User: Which surface of the target, a cupin domain protein from Alphaproteobacteria, does this antibody Fv cover?

Target: MKKLLTAVCAAALLSSPVLADAHKDDHIVFLGEVAWQDVIPGVQLALGWGGPAAGDDIWLLRMAPGVGIPSHAHTNDYWGLTIQGTWVHVHEDGSETATTAGDYAFVEGGVFHADRCDGEVVCIGLLDFDGERDAIFPE

Starting Fv: VH: QVQLVQSGAEVKKPGASVKVSCKAFGYTFTRYVMHWVRQAPGQGLEWVGWIIPYDGDTNYAQKFQGRVTMTRDTSISTAYMELSRLRSDDTAVYYCARFNFKIFALDIWGQGTMVTVSS VL: DIQMTQSPSSVSASVGDRVTIACRASESVYRFLNWYQQRPGKAPQLLIYAASSLQSGVPSRFSGSGSGTDFTLTINSLQPEDFATYYCQQGFGLPATFGGGTKLEIK

Predicted starting complex, target first:
């Protein structure tokens, strides 16, 4: 997949290196340049990457200390990486799991959860969705 | 005791500016968003904007964009709202109110500051 | 912006009556709907949050119900201190918006 292109660097591929190419979007996101959009007081999102070929979204989340997101679900699963701060995941049963820089969390689509930023610094996380991001709130 | 205490009433002429203060007591100022809401005499509540005391980030109602500035001084747990180019229809009581994200509501309100704009 | 419509704009009732106030949102706000009470000359006070949860210290004669776009505040057995104006407020969308208010007058 990748590489397709290697293609031309190898004898066997010399004559046929056409490998998939939605490529080209080796895309580097610098946190200081993302476009943060307020979604609720004290919480911002920025689209880091979303491509038509992948159908996936990578979002960045920023929460002020002491702030969070009330109970919600997503249609699609995501893996969350904590970049900064103490990102607390509040599970459907009310139990809590705190993550800090470098910790990974899997959040299942369709399952209600909440989020909170604990500690004294802003929380920043990366959310790698298996599909497009949405939010569904309880009725 | 958790409370918000606002500065006193102001009388201003059209074209002037006013700066209202709101001092927080009994809770950690930087862990709650502060909203500003106004009420013209005999009228309902109108949202003006909010400020995040932790980093000073703000969000203003479109109607006030360009005329309102919200700031804070975290060393004295105080939020400020400044409204410029005042008009007679800015005459109102201005409230600060603490946003509590756990309940998604404004759970503590200041006593209000009457701002009268008259020529 | 999400528009909040309250009805009635005023209501006159006697002590002991049951009073119902309606609030409608122009689009779903789920359960992010709050009620505030404002007594004459005073600041608003939070009464109900999340459509139906009573704030600490609020008497049990107050209740809230609804989700989505249609919400109701009910006062059972009205008391003299309930003379006030009541506001709904949606906390779902930006900007936050309030209903026009319902003034409750005691006969």
């Amino acid at each position: 997949m990748k590489k397709l292109l290697t293609a031309v660097c190898a004898a066997a591929l010399l004559s046929s290196p056409v490998l998939a190419d939605a490529h080209k979007d080796d895309h580097i996101v610098f946190l200081g340049e993302v476009a943060w959009q307020d979604v609720i007081p004290g919480v911002q999102l920025a689209l880091g990457w979303g491509g038509p070929a992948a159908g996936d979204d990578i979002w960045l989340l920023r929460m002020a200390p002491g702030v969070g997101i009330p109970s919600h679900a997503h249609t699609n699963d995501y893996w969350g990486l904590t970049i900064q701060g103490t990102w607390v995941h509040v599970h459907e049963d009310g139990s809590e799991t705190a993550t800090t820089a470098g910790d990974y969390a899997f959040v299942e689509g369709g399952v209600f959860h909440a989020d909170r930023c604990d500690g004294e610094v802003v929380c920043i996380g990366l959310l790698d969705f298996d599909g497009e991001r949405d939010a569904i709130f309880p009725e | 005791q958790v409370q918000l205490v606002q500065s006193g009433a102001e009388v201003k002429k059209p074209g002037a500016s006013v700066k209202v203060s709101c001092k927080a007591f009994g809770y950690t100022f930087t862990r709650y968003v502060m909203h500003w809401v106004r009420q013209a005499p005999g009228q309902g509540l109108e949202w003006v904007g909010w400020i995040i005391p932790y980093d000073g980030d703000t969000n203003y109602a479109q109607k006030f964009q360009g005329r309102v500035t919200m700031t804070r001084d975290t060393s004295i747990s105080t939020a400020y709202m400044e409204l410029s180019r005042l008009r007679s229809d800015d005459t109102a009581v201005y409230y600060c109110a603490r946003f509590n994200f756990k309940i998604f509501a404004l759970d503590i309100w200041g006593q209000g500051t009457m701002v009268t704009v008259s020529s | 912006d999400i528009q909040m419509t309250q009805s009635p704009s005023s209501v006159s009732a006697s002590v002991g009556d049951r009073v119902t106030i309606a609030c409608r949102a122009s689009e779903s706000v789920y359960r992010f709907l709050n009620w505030y009470q404002q007594r004459p000359g005073k600041a608003p006070q939070l009464l109900i949050y999340a459509a139906s949860s009573l704030q600490s210290g609020v008497p049990s004669r107050f209740s809230g119900s609804g989700s989505g776009t249609d919400f109701t505040l009910t006062i059972n057995s009205l008391q003299p201190e309930d003379f006030a104006t009541y506001y709904c407020q949606q906390g779902f969308g930006l900007p936050a918006t309030f209903g026009g208010g319902t003034k409750l007058e005691i006969k």

Model: The modelled site spans several strands, their adjoining loops and the target's C-terminal tail. All structures and outcomes here are predictions from models, with no experimental test behind them. Antibody residues carry H: or L: for the heavy or light chain, target residues have no prefix, and numbering is sequential along each chain.

User: What does H: aspartate 57 to asparagine do?

Model: This CDR-H2 residue has no assignable contacts, because the starting Fv cannot be placed reliably. The mutation is computed to be strongly favorable and is kept. H:Asn57 only grazes Gln44 and Arg62. Removing a negative charge may help, but such faint contacts do not explain the gain.

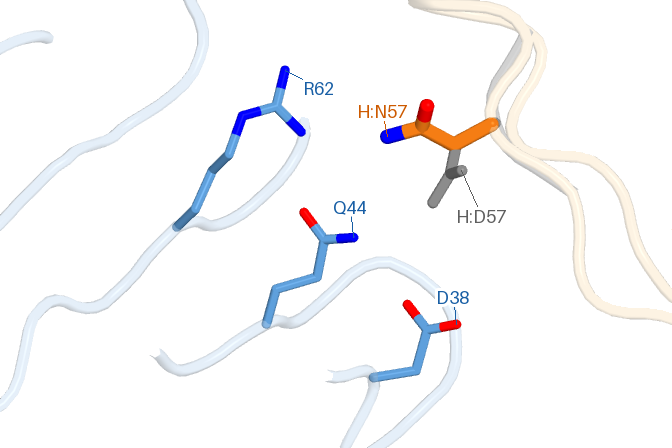
H: aspartate 57 to asparagine, with the old side chain gray, the new one orange, and target residues Asp38, Gln44 and Arg62 blue. Throughout, dashed lines are the polar contacts of just the one model drawn; the text goes by what most predictions agree on, which may be fewer bonds.

User: And H: phenylalanine 101 to histidine?

Model: In CDR-H3, H:Phe101 lies against Gly66, Val67, Gly68 and Arg116. The change is computed to be favorable and carries forward. Histidine stays against Val67 and hydrogen-bonds to the Gly66 backbone, suggesting that a polar ring suits this exposed main chain.

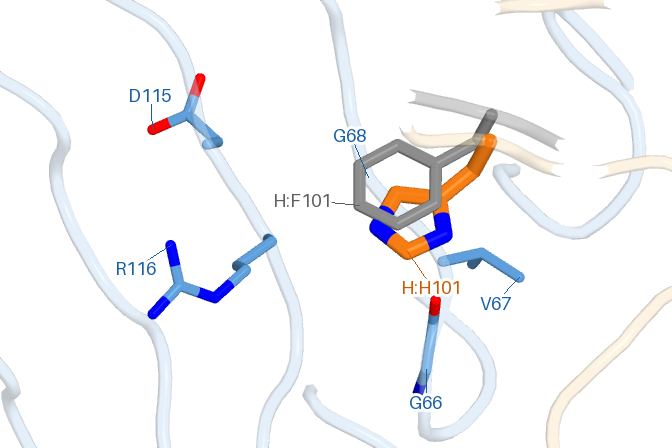
H: phenylalanine 101 to histidine, beside Gly66, Val67, Gly68 and Arg116.

User: What about H: phenylalanine 104 to tryptophan?

Model: H:Phe104, also in CDR-H3, rests on Ile40 and Pro70. Against the best design so far, this variant is computed to be unfavorable and is dropped. Tryptophan reaches the same pair, but H:Phe99 loses contact with Pro41. The larger ring may crowd its neighbors.

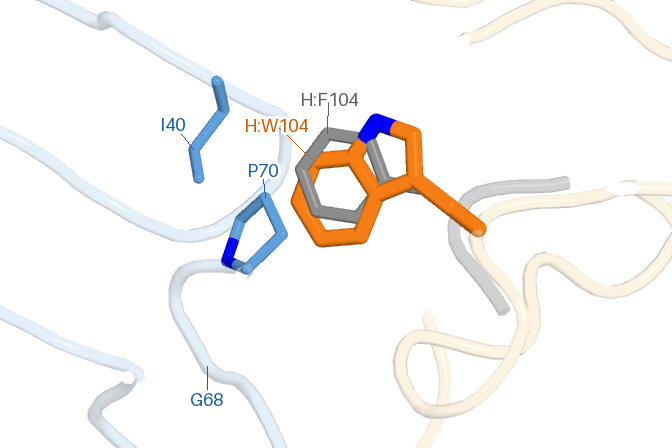
H: phenylalanine 104 to tryptophan, with Ile40, Gly68 and Pro70.

User: And H: phenylalanine 104 to leucine?

Model: The starting point is again phenylalanine on Ile40 and Pro70. Leucine is computed to be favorable and is adopted. It holds both contacts, while H:Phe99 now reaches Ile40 too. A smaller hydrophobic side chain probably lets the loop settle closer.

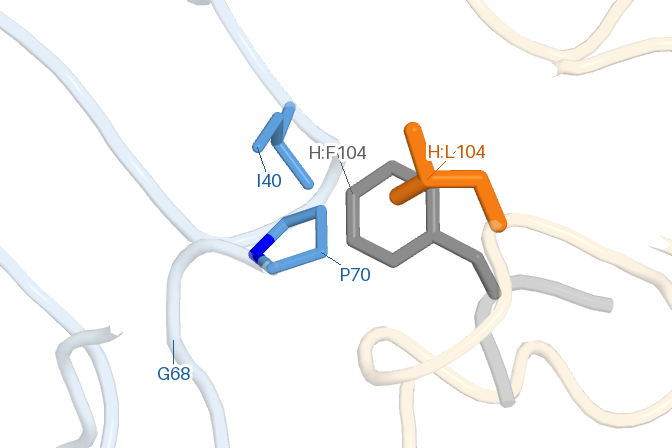
H: phenylalanine 104 to leucine, with Ile40, Gly68 and Pro70.

User: How does L: tyrosine 30 to asparagine fare?

Model: L:Tyr30 in CDR-L1 leans on Phe137 in the target's tail. Replacing it is computed to be strongly unfavorable, so tyrosine stays. Asparagine hardly reaches Phe137, and the framework residue L:Ser67 loses its hydrogen bond to Glu139. The broad aromatic face likely helps hold the tail in position.

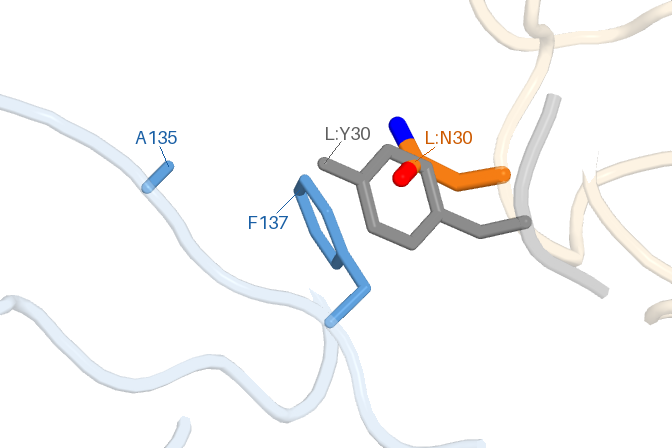
L: tyrosine 30 to asparagine, near Ala135 and Phe137.

User: What happens with H: isoleucine 52 to valine?

Model: H:Ile52 in CDR-H2 sits against Gly42. The mutation is computed to be neutral, and the best design so far stands. Valine, one carbon smaller, just brushes Gly42 and Ala64, so close packing here seems to matter little.

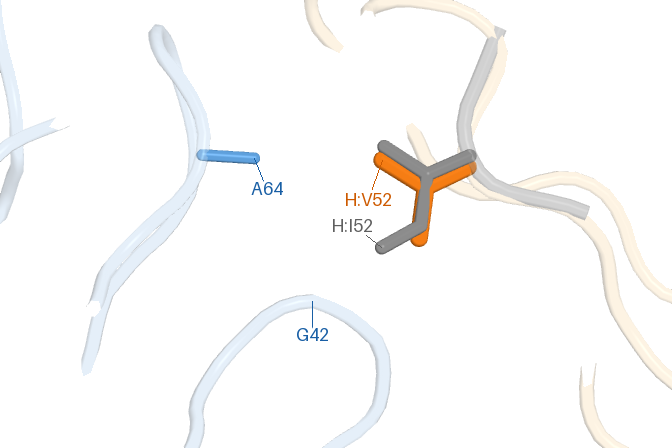
H: isoleucine 52 to valine, near Gly42 and Ala64.

User: And H: phenylalanine 99 to leucine?

Model: This CDR-H3 ring touches Ile40 and Pro41. The variant is computed to be unfavorable and is set aside. Leucine retains only Pro41. The lost contact may contribute, or a flat ring may simply fit against proline better than a branched side chain does.

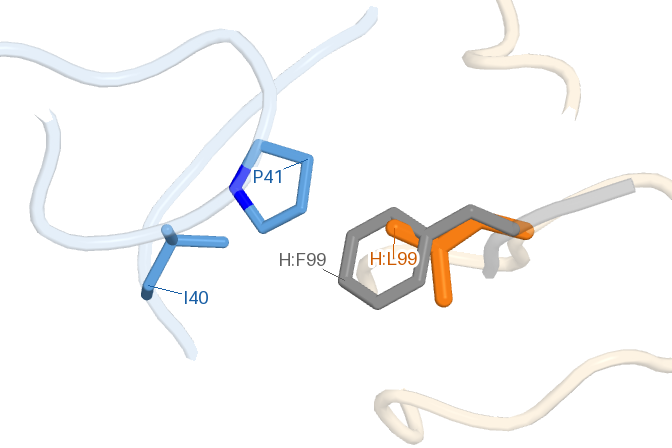
H: phenylalanine 99 to leucine, beside Ile40 and Pro41.

User: What does H: histidine 101 to phenylalanine do at this point?

Model: H:His101 hydrogen-bonds to the Gly66 backbone and lies along Val67 and Gly68. The reversal is computed to be strongly unfavorable, so histidine remains. The Fv no longer has a reliable placement, plausibly because phenylalanine cannot supply that hydrogen bond.

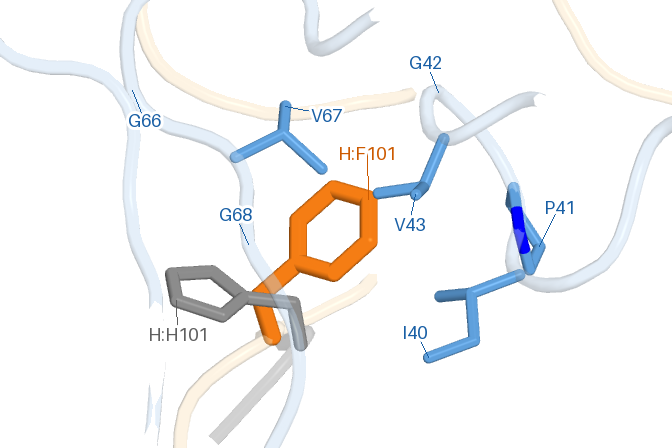
H: histidine 101 to phenylalanine, overlaid on the earlier design's pose near Gly66, Val67 and Gly68.

User: What about combining H: isoleucine 52 to aspartate, L: tyrosine 30 to arginine and L: arginine 31 to asparagine?

Model: The original residues touch Gly42, Phe137 and Glu139, respectively. Together the mutations are computed to be strongly unfavorable, and none is kept. The pose is too uncertain to assign new contacts. Losing the L:Tyr30 ring may again be costly, but no single mutation can be blamed.

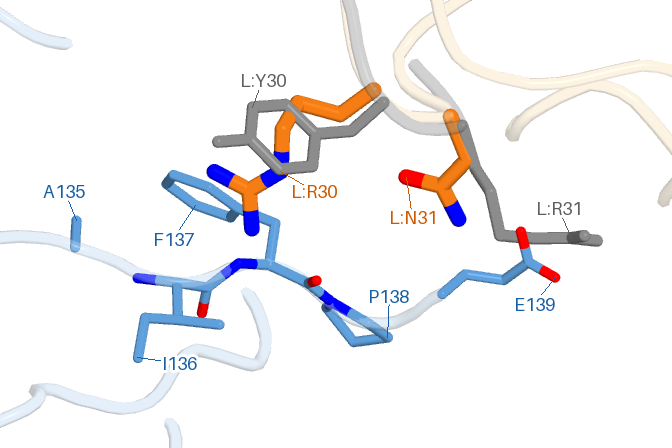
L: tyrosine 30 to arginine and L: arginine 31 to asparagine, overlaid on the earlier design's pose near Phe137, Pro138 and Glu139.

User: What about combining H: isoleucine 52 to valine, H: phenylalanine 99 to histidine and H: leucine 106 to phenylalanine?

Model: H:Ile52 touches Gly42, H:Phe99 touches Ile40 and Pro41, and H:Leu106 in CDR-H3 has no consistent target partner. The combination is computed to be favorable and becomes the best design so far. H:Val52 skims Gly42 and Ala64, H:His99 rests on Pro41, and H:Phe106 still lacks a lasting contact. H:His35 also joins in against Pro41. Packing around that proline may improve, though the credit cannot be divided; the valine alone is neutral.

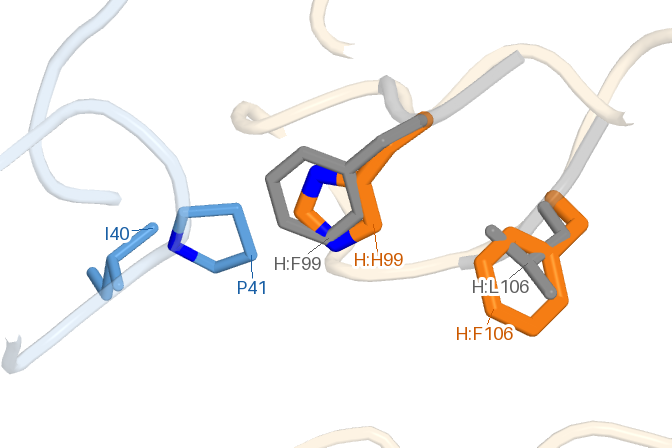
H: phenylalanine 99 to histidine and H: leucine 106 to phenylalanine, with Ile40 and Pro41.

User: How about H: histidine 101 to phenylalanine, H: leucine 104 to phenylalanine and L: phenylalanine 92 to isoleucine?

Model: H:His101 bonds to the Gly66 backbone and touches Val67 and Gly68, H:Leu104 covers Ile40 and Pro70, and L:Phe92 in CDR-L3 meets Phe137. This variant is computed to be unfavorable and is discarded. H:Phe101 keeps only Val67, the other two positions retain their partners, and L:Leu94 loses Pro41. The result fits the earlier heavy-chain preferences, leaving the isoleucine's own effect unknown.

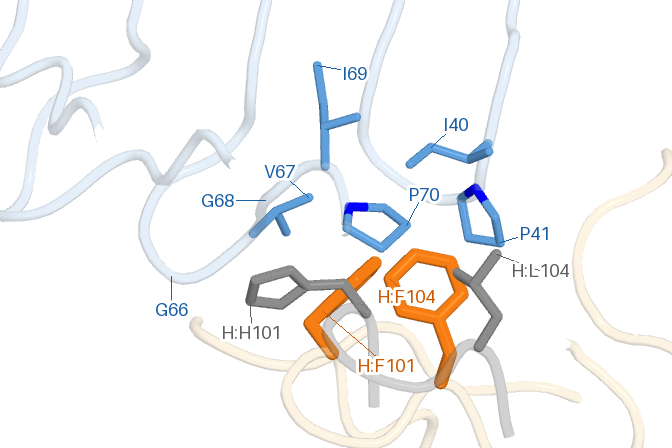
H: histidine 101 to phenylalanine and H: leucine 104 to phenylalanine, with Ile40, Gly66, Val67 and Pro70.

User: And H: tryptophan 50 to methionine?

Model: H:Trp50 in CDR-H2 spans Asp38 and Pro41. The mutation is computed to be strongly unfavorable, so tryptophan stays. Methionine touches only Pro41, and L:Leu94 loses Val39. New packing of H:Tyr54 on Glu120 and H:Asn59 on Asp38 does not compensate. A flexible chain probably cannot replace the wide, rigid indole against this strand.

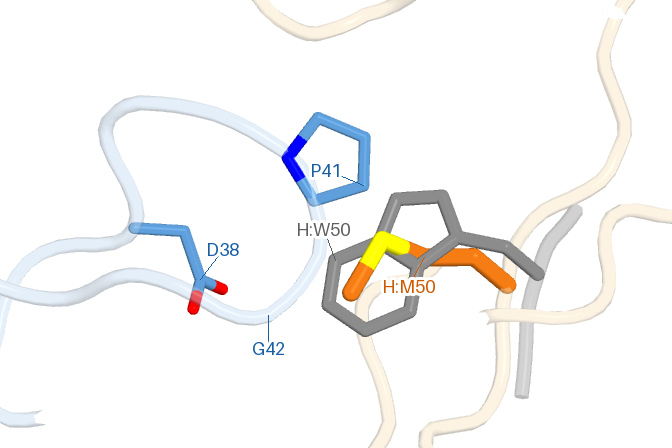
H: tryptophan 50 to methionine, beside Asp38, Pro41 and Gly42.

User: What comes of H: asparagine 59 to lysine?

Model: H:Asn59 in CDR-H2 hydrogen-bonds to Asp38. The swap is computed to be neutral and is not adopted. Lysine forms a salt bridge with Asp38, and H:Arg31 picks up Pro65. The cost of pulling water away from the charges may offset their attraction.

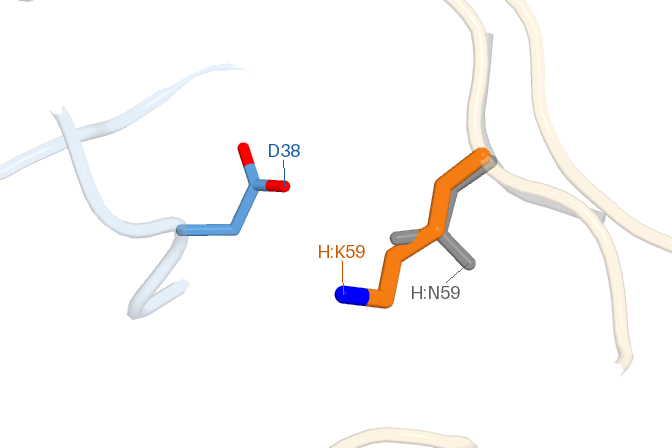
H: asparagine 59 to lysine, with Asp38.

User: And H: asparagine 57 to threonine?

Model: H:Asn57 now lightly brushes Asp38 and Gln44. Threonine is computed to make little difference, so asparagine remains. The new residue has no persistent contact, while H:Arg31 gains Pro65. Either small, uncharged side chain seems acceptable here.

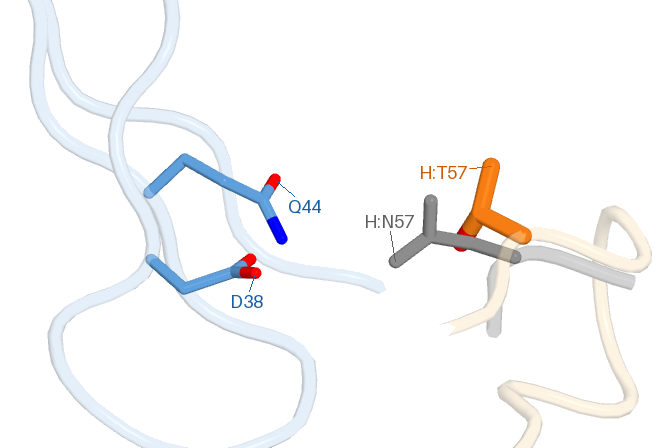
H: asparagine 57 to threonine, near Asp38 and Gln44.

User: What does H: arginine 31 to tyrosine change?

Model: In CDR-H1, H:Arg31 touches Gly66 and hydrogen-bonds to the Gly119 backbone. The variant is computed to be about equal and is not carried forward. Tyrosine preserves both interactions and adds Pro65, while H:Tyr54 gains Val122. The extra packing apparently adds little.

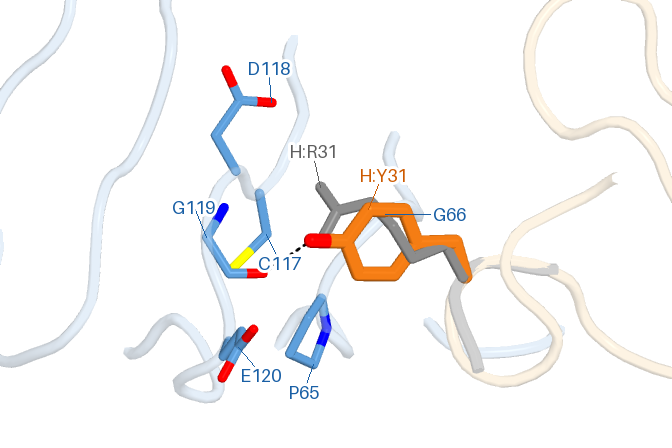
H: arginine 31 to tyrosine, with Pro65, Gly66 and Gly119.

User: How about H: threonine 30 to isoleucine?

Model: Neighboring H:Thr30 only grazes Pro65. The mutation is computed to be neutral, and threonine stays. Isoleucine makes the same glancing contact, probably too distant for its hydrophobicity to count.

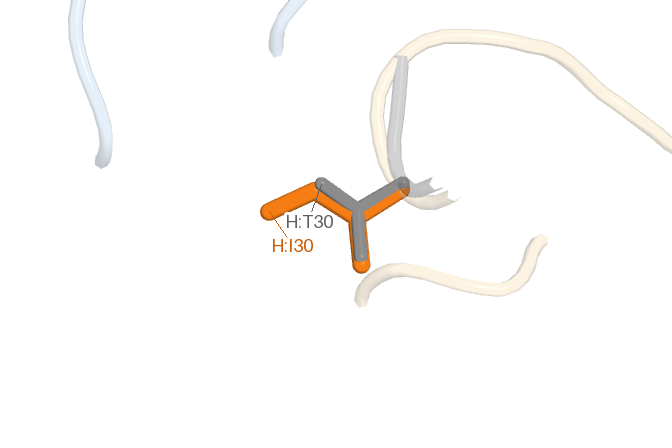
H: threonine 30 to isoleucine, with no target residue near enough to draw.

User: And L: arginine 31 to lysine?

Model: L:Arg31 in CDR-L1 lies against Glu139. The exchange is computed to be neutral, so arginine is retained. Lysine keeps that contact, and H:Arg31 gains Pro65. Both long, positive side chains appear to suit the acidic end of the tail.

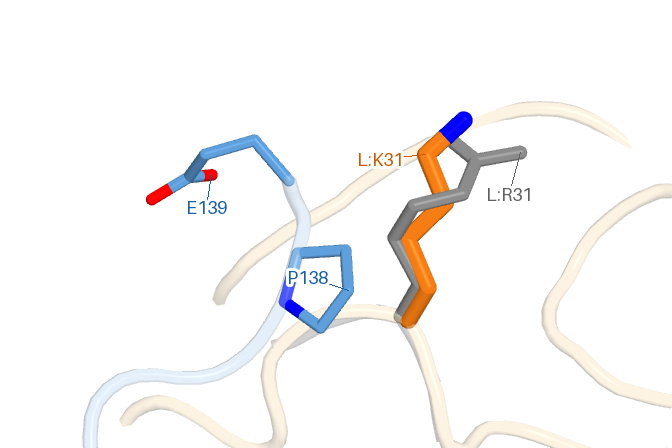
L: arginine 31 to lysine, beside Pro138 and Glu139.

User: Which design is best overall?

Model: The best Fv is: VH: QVQLVQSGAEVKKPGASVKVSCKAFGYTFTRYVMHWVRQAPGQGLEWVGWIVPYDGNTNYAQKFQGRVTMTRDTSISTAYMELSRLRSDDTAVYYCARHNHKILAFDIWGQGTMVTVSS VL: DIQMTQSPSSVSASVGDRVTIACRASESVYRFLNWYQQRPGKAPQLLIYAASSLQSGVPSRFSGSGSGTDFTLTINSLQPEDFATYYCQQGFGLPATFGGGTKLEIK

It carries six mutations: H: isoleucine 52 to valine, H: aspartate 57 to asparagine, H: phenylalanine 99 to histidine, H: phenylalanine 101 to histidine, H: phenylalanine 104 to leucine and H: leucine 106 to phenylalanine. Relative to the start, they are together computed to be strongly favorable, and the interface is predicted with confidence.

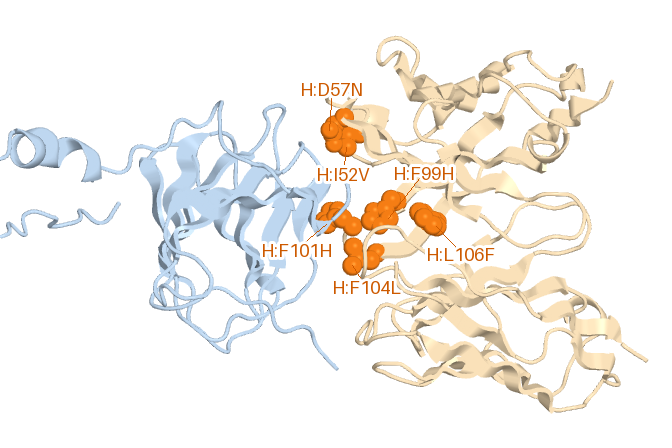
The whole final complex, with the target pale blue, the binder pale orange and side chains that differ from the start as orange spheres.

User: What does this target want from a binder?

Model: The predictions favor a snug enclosure of Pro41, formed by H:Val33, H:His35, H:Trp50, H:His99 and L:Leu94, with rings at H:50 and probably H:99. They favor a hydrogen-bonding histidine at H:101 for the Gly66 backbone, and a compact hydrophobic residue at H:104 for Ile40 and Pro70. At the tail, aromatic L:Tyr30, L:Phe32 and L:Phe92 gather around Phe137. Polar links complete the modelled interface: H:Asp55 to Arg62, H:Asn59 to Asp38, H:Arg31 to Gly119 and L:Ser67 to Glu139.

The predictions argue against shrinking H:Trp50 or L:Tyr30, and against aspartate at H:57, leucine at H:99, phenylalanine at H:101 or bulky rings at H:104. Positions H:30, H:31, H:59 and L:31 tolerate the substitutions tried, but an added contact alone does not ensure a better predicted design.